User: The target is a luciferase domain-containing protein from Actinomycetes.

Target sequence: MSKSLRDALAGLDGVVEARSAFKDETAYWVNGKEIAHFEGERAIDIRLTRAGIRDRRQELRADPRVRLRPTASDWLTVEFAAADEEFVVALVEAAAAVHRAPTGTIAEPPPTGSDLARRRRFH

Starting nanobody, numbered sequentially: QVQLQESGGGLVQPGGSLRLSCAASGTTSIGSLRGWYRQAPGKERELVASIFGSGSTFYAESVEGRFTISRDNVKNTLYLQMNSLKPEDTAMYYCRDFFSGSWGQGTQVTVSS

The two are predicted to dock like this:
Amino acid sequence: MSKSLRDALAGLDGVVEARSAFKDETAYWVNGKEIAHFEGERAIDIRLTRAGIRDRRQELRADPRVRLRPTASDWLTVEFAAADEEFVVALVEAAAAVHRAPTGTIAEPPPTGSDLARRRRFH
Amino acid sequence: QVQLQESGGGLVQPGGSLRLSCAASGTTSIGSLRGWYRQAPGKERELVASIFGSGSTFYAESVEGRFTISRDNVKNTLYLQMNSLKPEDTAMYYCRDFFSGSWGQGTQVTVSS
């Protein structure tokens, strides 16, 4: 995974880099919701939502880089090479757009400390 | 707003060939033009072909071996080369901007003698 990919994701509007609620690693957050985290060096989980995945289902199922969950989920996995990094950024941007706070409102920050520990117990 | 412009459709005899183009103007994400769809009268719109960042492709079973999808990332233009056309390929052909979900107006392909 390239440093430029991490920089591109962290630079998306409304995206904050913070610890994951699911892993002992960094994740990307919008309006208090975790929307992406890496799975090692060549995969990323992206929270496109159940509706977003359903709307795009024919193309997502056909894309060999994409793994969909066996049951309905907010999350999909992209396995990527260097040539796929722009697609990854664009897909995370699509996920970010779904989660952004309404214009004129203050976005929720990522949870920290004991608040993050409490969320992990319920995930 | 993204605007999509399909072109290249027309009337052709069975066994003939057509090359469809889809150009995007306005705001679009890289890799968002990646799929061709078609819709015959009375049927649901179906994915015909997709091309992905690795160069990997998907083709519906009914067109595999006859159709070739390609993309020019510099021009942000998606192509569909259709060879050995059959009457059952008759449909309105669409491209889609994947991330926004926008569709073009389509280009008609008609295969008949």
């Amino acid at each position: 995974m390239s440093k430029s990919l991490r920089d591109a994701l962290a630079g998306l509007d409304g995206v904050v880099e913070a610890r994951s609620a699911f892993k002992d690693e960094t994740a990307y957050w919008v309006n208090g919701k975790e929307i992406a985290h890496f799975e090692g060096e060549r995969a990323i989980d992206i929270r496109l939502t159940r509706a977003g995945i359903r709307d795009r289902r024919q193309e997502l199922r056909a894309d060999p880089r994409v793994r969909l969950r066996p049951t309905a989920s907010d999350w999909l996995t992209v396995e990527f090479a260097a040539a796929d990094e722009e697609f990854v950024v664009a897909l995370v941007e699509a996920a970010a757009a779904v989660h952004r706070a309404p214009t004129g409102t203050i976005a929720e920050p990522p949870p920290t400390g004991s608040d993050l520990a409490r969320r992990r117990r319920f995930h | 707003q993204v605007q999509l412009q399909e072109s290249g459709g027309g009337l052709v005899q069975p066994g003939g060939s057509l090359r469809l183009s889809c150009a995007a103007s306005g705001t679009t994400s890289i890799g968002s033009l990646r799929g061709w769809y078609r819709q015959a009268p009375g049927k649901e719109r179906e994915l015909v072909a997709s091309i992905f960042g690795s160069g990997s492709t998907f083709y519906a079973e009914s067109v595999e071996g006859r159709f070739t999808i390609s993309r020019d990332n510099v021009k942000n233009t998606l192509y569909l080369q259709m060879n050995s056309l059959k009457p059952e390929d008759t449909a309105m052909y669409y491209c889609r901007d994947f991330f926004s979900g926008s569709w073009g107006q389509g280009t008609q392909v008609t295969v008949s003698s």

Reply: Every structure and outcome here is computed, with no experimental measurement behind it.

User: Is complex formation favoured or disfavoured by mutating the binder's Phe99 to Tyr?

Reply: Strongly disfavoured, the predictions say. Phe99, in CDR3, makes a backbone hydrogen bond to target Arg56 and rests against helical Phe87, Ala90 and Leu91. With Tyr, no reliable pose emerges. That nonpolar patch may have no room or partner for a hydroxyl.

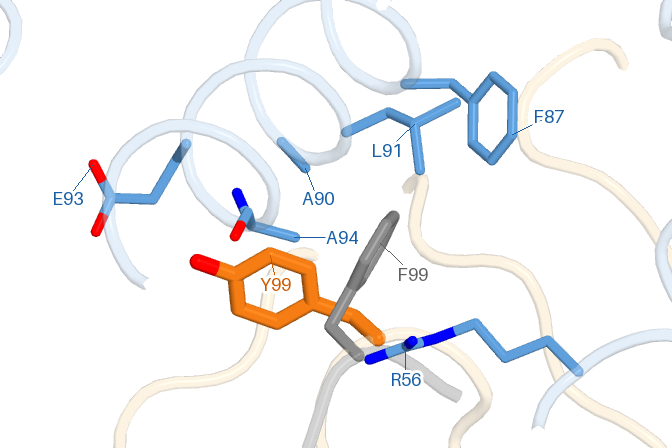
Phe99 to Tyr near Phe87, Ala90 and Leu91, with the old side chain gray, the new orange and target residues blue. Each close-up shows one of several predicted models, with close polar atoms joined by dashes; the discussion ignores those that don't recur across predictions.

User: Would you expect Arg96 to Lys to destabilise the complex?

Reply: Yes, severely, in the model. This CDR3 arginine forms a salt bridge with target Asp55. Lys keeps the charge, yet the candidate cannot be placed confidently, suggesting that arginine's reach or broad hydrogen-bonding tip matters.

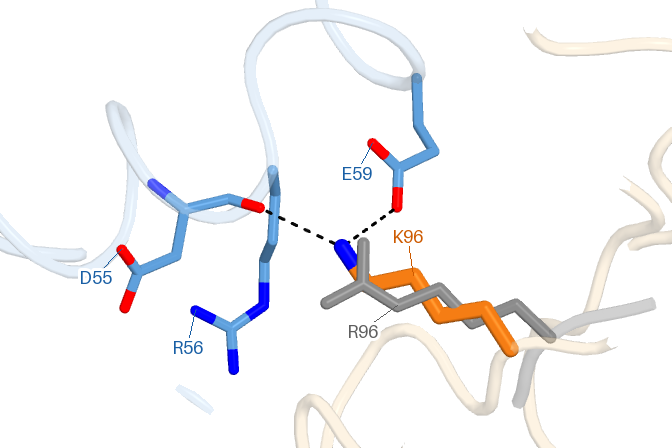
Arg96 to Lys beside target Asp55, Arg56 and Glu59.

User: Explain what Ser29 to Asp, Phe52 to Trp and Phe99 to Leu do to binding.

Reply: They greatly impair predicted binding, leaving no dependable pose. Ser29 in CDR1 has no stable contact, while Phe52 in CDR2 lies against target Ala62, Asp63 and Pro64. Trp may crowd that site and Leu may underfill Phe99's patch, but their effects cannot be separated.

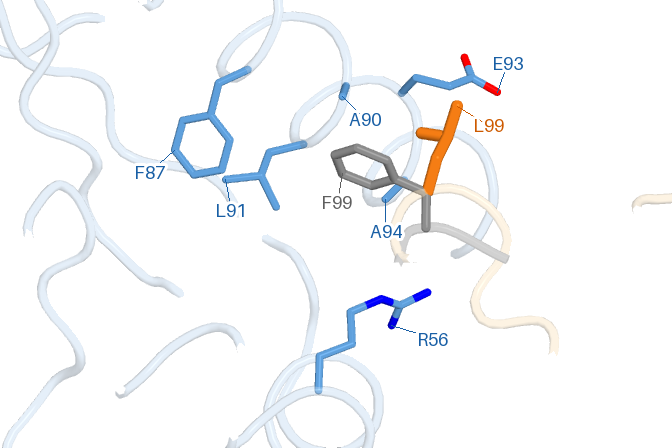
Phe99 to Leu near target Phe87, Ala90 and Leu91.

User: Is the complex favoured by Phe52 to Ile, Ser56 to Lys and Phe98 to Leu?

Reply: It is predicted to be heavily disfavoured. Binder Ser56 only grazes target Pro64, but CDR3's Phe98 nestles against target Arg56, Glu59 and Leu60 and hydrogen-bonds to Arg56 through the backbone. No convincing pose remains. Losing that ring could be costly, though the other mutations may contribute.

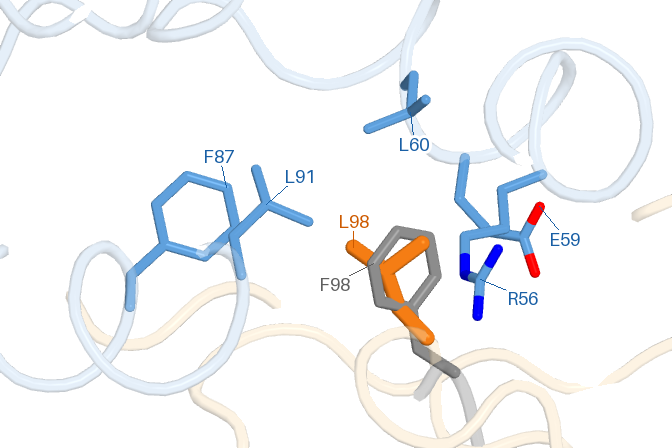
Phe98 to Leu among target Arg56, Glu59 and Leu60.

User: Would Gly53 to Asp destabilise the complex?

Reply: No, it is predicted to stabilise it, and this candidate becomes the incumbent. Gly53 in CDR2 hardly reaches the target's loop residue Arg65. Asp forms a salt bridge with it and touches Phe87, apparently outweighing the like charge of nearby target Asp84. Elsewhere, binder Arg34 trades its salt bridge to Glu59 for packing, and Phe52 loses Pro64.

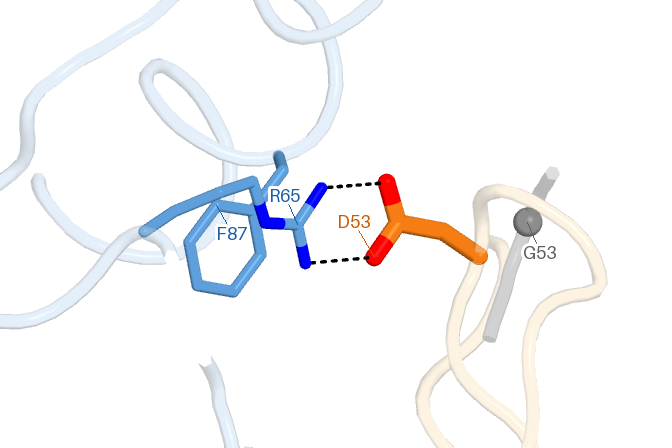
Gly53 to Asp beside target Arg65 and Phe87.

User: What does Phe52 to Tyr do to binding?

Reply: It sharply impairs modelled binding. The incumbent's Phe52 sits against target Ala62 and Asp63, whereas Tyr yields no trustworthy pose. The added hydroxyl may make the side chain too long for this spot.

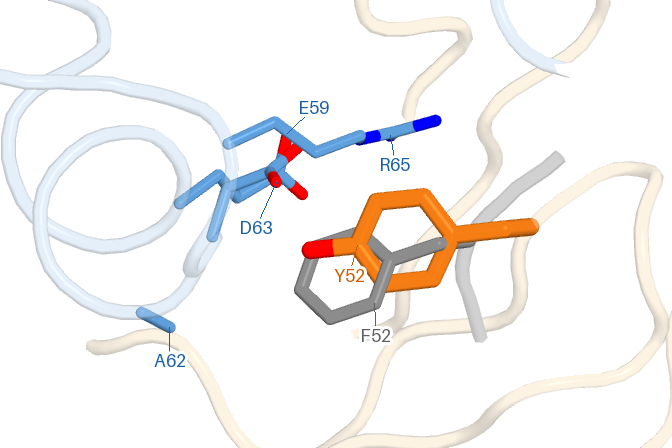
Phe52 to Tyr near target Ala62, Asp63 and Arg65.

User: Do Gly35 to Arg, Asp53 to Phe and Phe58 to Trp favour complex formation?

Reply: They strongly disfavour it in the predictions, and the pose becomes uncertain. Gly35 in CDR1 just brushes target Glu59, and Phe58 in CDR2 covers Ala62. All three mutations add bulk, and Phe53 cannot keep the salt bridge to Arg65. Any of them could be responsible.

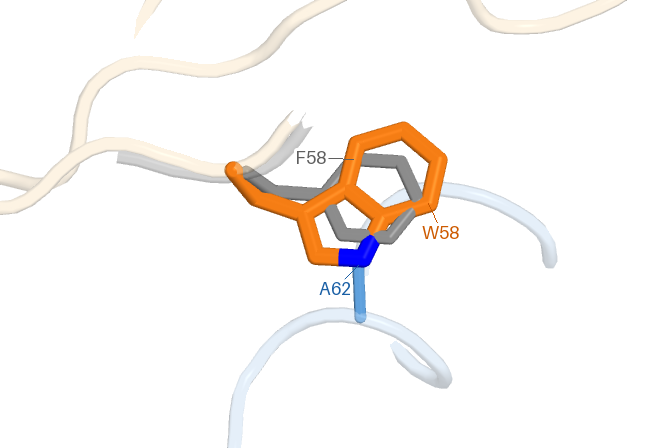
Phe58 to Trp beside target Ala62.

User: Would you expect Ser50 to Tyr to destabilise the complex?

Reply: Yes, the computed complex is less stable. Ser50 in CDR2 hydrogen-bonds to target Glu59, while Tyr merely leans on it. Binder Arg96 gains a salt bridge to Glu59 and Phe52 regains Pro64, but Arg34 and Leu47 stop packing against Glu59, and Asp53 leaves Phe87. The large ring probably displaces its neighbours.

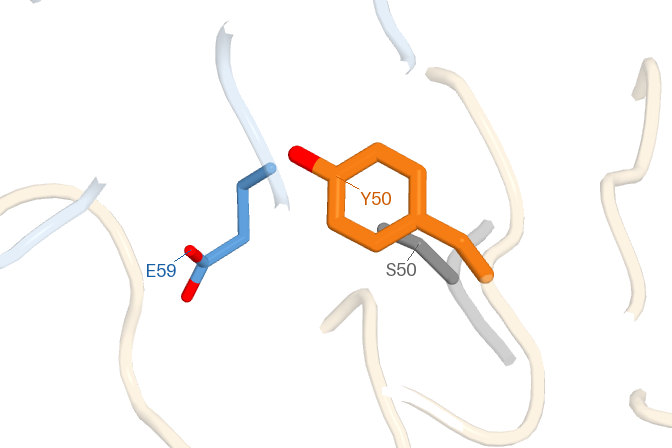
Ser50 to Tyr beside target Glu59.

User: Explain the effect of Ile30 to Lys, Gly35 to Arg and Ser50 to Lys.

Reply: Predicted binding is badly impaired, with no credible pose. Ile30 in CDR1 skims target Glu86, and Gly35 and Ser50 both face Glu59. Positive charges look complementary, but long side chains replacing small ones may not fit beside binder Arg34 and Arg96, which are already positive.

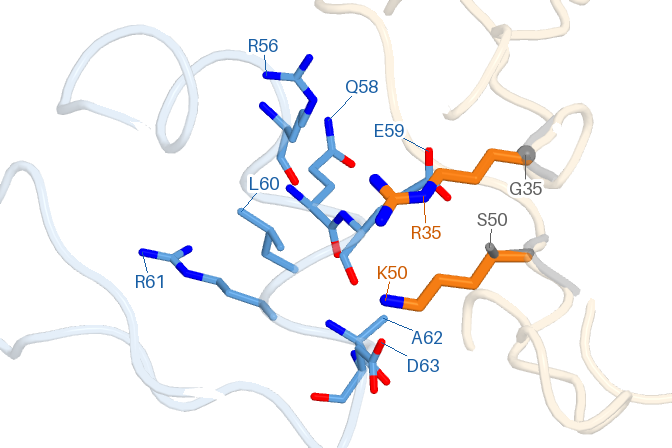
Gly35 to Arg and Ser50 to Lys around target Gln58, Glu59 and Ala62.

User: Is complex formation favoured by Phe52 to Arg, Asp53 to Leu and Arg96 to His?

Reply: The model strongly disfavours it and settles on no clear pose. Arg52 would bring positive charge near target Arg65 just as Asp53's salt bridge disappears. His96 is probably too short to reproduce arginine's bonds to target Asp55. Individual contributions are unresolved.

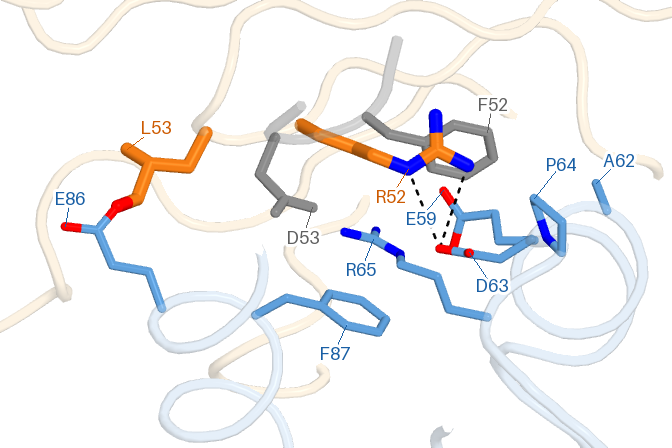
Phe52 to Arg and Asp53 to Leu near target Asp63, Pro64 and Arg65.

User: Would Ser50 to Gln, Asp53 to Gly and Phe98 to Tyr destabilise the complex?

Reply: Yes, by a wide predicted margin. Gly53 gives up the bridge to target Arg65, and Gln50 lengthens a hydrogen-bond partner of Glu59. The starting design holds a pose with Gly53 and this candidate does not, so Gln50 or Tyr98's hydroxyl near target Leu60 probably adds harm.

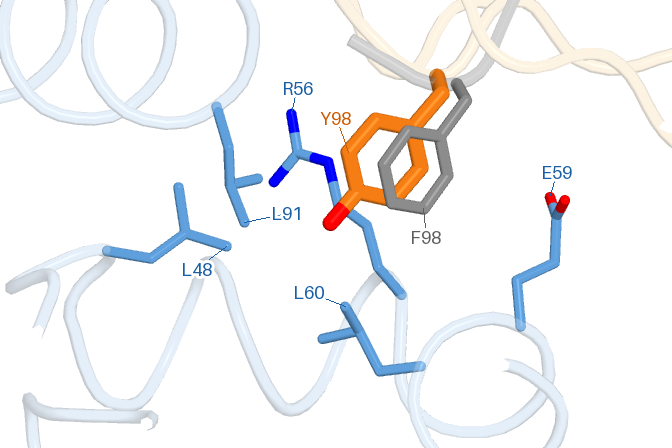
Phe98 to Tyr among target Arg56, Glu59, Leu60 and Leu91.

User: What does Phe99 to Gln do to binding?

Reply: It severely impairs computed binding, and no firm pose is found. A polar amide replaces the ring against target Phe87, Ala90 and Leu91. Together with the Tyr and Leu candidates, this suggests the patch prefers a large, wholly nonpolar ring.

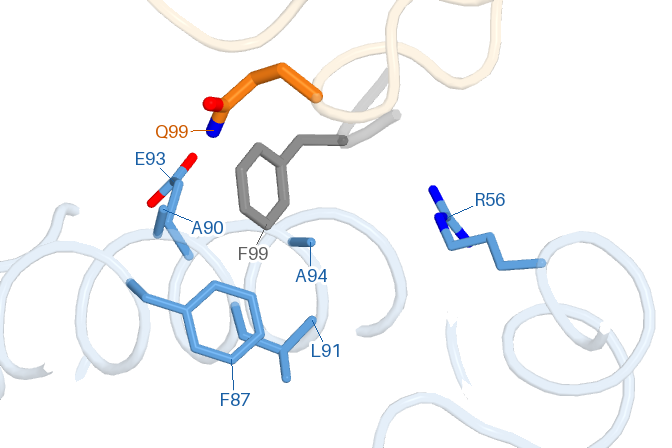
Phe99 to Gln near target Phe87, Ala90 and Leu91.

User: Do Phe52 to Ile, Asp53 to Leu and Gly101 to Leu favour complex formation?

Reply: They favour it in the predictions, making this candidate the incumbent. Ile52 contacts target Pro64 and Arg65 instead of Ala62 and Asp63. In CDR3, where Gly101 scarcely meets Arg56, Leu lies against both Asp55 and Arg56. Binder Ile30 also gains Glu86, and Tyr37 gains Gln58.

Leu53 has no lasting contact, so its salt bridge is gone, as is Ser50's hydrogen bond. The new packing plausibly compensates, though no single mutation can be credited.

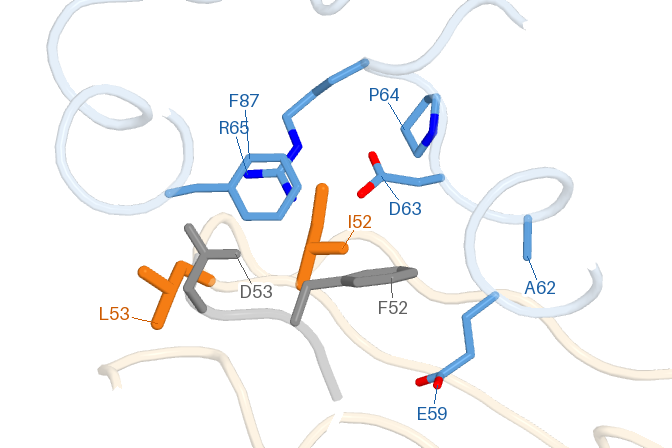
Phe52 to Ile and Asp53 to Leu near target Asp63, Pro64 and Arg65.

User: Would you expect Ile52 to Asn, Arg96 to Ser and Phe98 to Leu to destabilise the complex?

Reply: Yes, the predicted loss is large, and the binder has no assured placement. Asn52 makes the contact with target Pro64 polar, and Ser96 probably cannot reach Asp55's backbone as arginine does. Leu98 shrinks a side chain that now spans target Arg56, Glu59, Leu60, Phe87 and Leu91. Each could contribute.

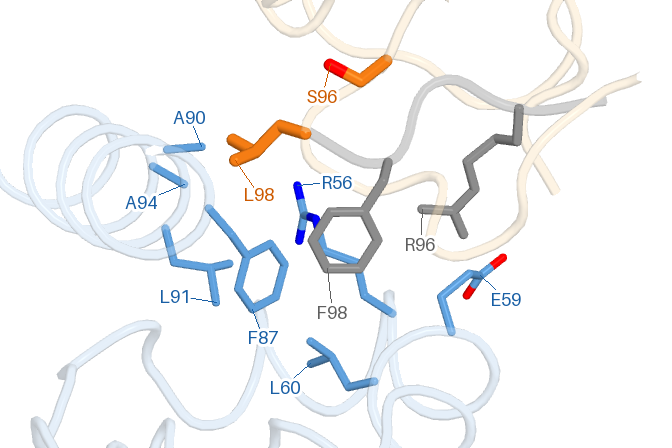
Phe98 to Leu and Arg96 to Ser near target Arg56, Glu59 and Leu60.

User: Explain what Ile52 to Trp does to binding.

Reply: It greatly impairs predicted binding. Trp keeps contact with target Arg65 and hydrogen-bonds to Asp63 but loses Pro64. Binder Arg34 gains Phe87, while Tyr37 loses Gln58. These exchanges do not explain so large a drop, though the bulkier ring may fit poorly.

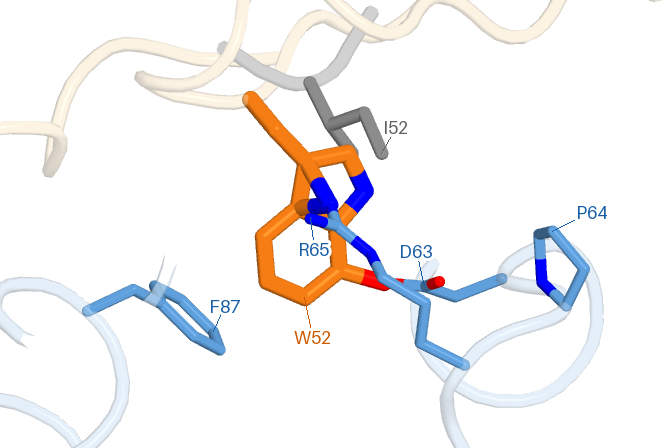
Ile52 to Trp beside target Asp63, Pro64 and Arg65.

User: Is the complex favoured by Ile30 to Asp, Ile52 to Phe and Leu53 to Gly?

Reply: It is strongly disfavoured in the model. Asp30 loses isoleucine's contact with target Glu86, perhaps through charge repulsion. Phe52 only glances off Asp63 and Arg65, and Gly53, like Leu, makes no steady contact. The binder shifts, breaking Arg34's salt bridge to Asp63. Phe52 and Gly53 both occur in the starting design, so Asp30 or the changed context may be responsible.

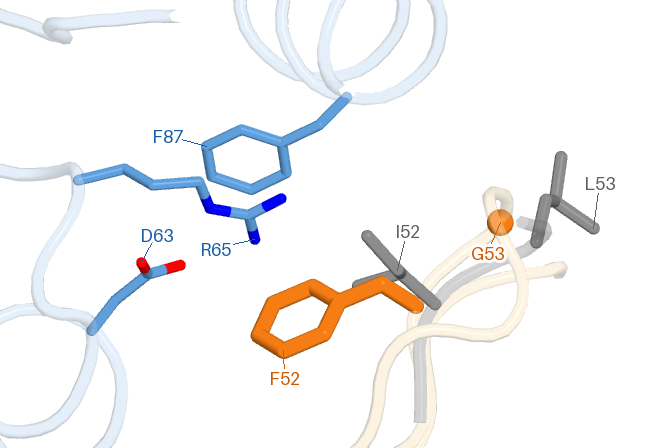
Ile52 to Phe and Leu53 to Gly near target Asp63, Arg65 and Phe87.

User: Which design is best overall, and what does this target want?

Reply: The incumbent carries Phe52 to Ile, Gly53 to Leu (by way of Asp) and Gly101 to Leu. Its predicted interface is confident and far better than the starting one.

Final sequence: QVQLQESGGGLVQPGGSLRLSCAASGTTSIGSLRGWYRQAPGKERELVASIILSGSTFYAESVEGRFTISRDNVKNTLYLQMNSLKPEDTAMYYCRDFFSLSWGQGTQVTVSS

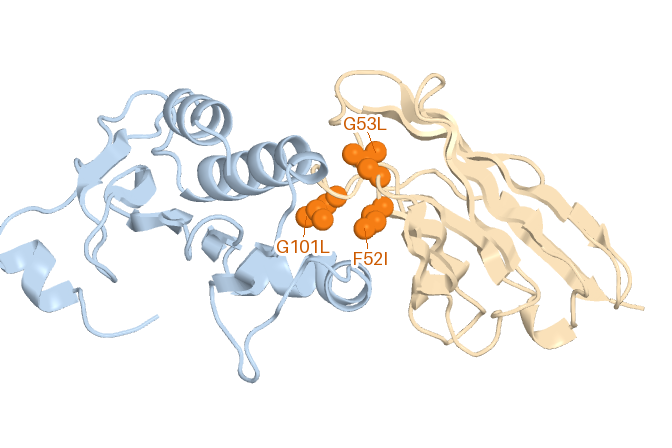
The final complex, with the target pale blue, the binder pale orange and side chains differing from the start as orange spheres.

The predictions favour phenylalanines at binder positions 98 and 99, covering target Leu60, Phe87, Ala90 and Leu91 while making backbone hydrogen bonds to Arg56. They favour Arg96 at target Asp55, and the best design retains Arg34's salt bridges to Glu59 and Asp63. Framework Tyr37, Arg45 and Leu47 hold the target's Gln58 and Glu59, and Phe58 covers Ala62.

Around that core, the favoured combination is nonpolar: Ile52 against Pro64 and Arg65, Leu101 against Asp55 and Arg56, and Ile30 against Glu86. Asp53 helps by pairing with Arg65, but the best design does without it.

The predictions argue against Tyr or Gln at 99, Lys at 96, and Tyr or Trp at 52. They also favour keeping position 50 small. Combined mutations add weaker warnings against replacing Phe98 or enlarging Gly35.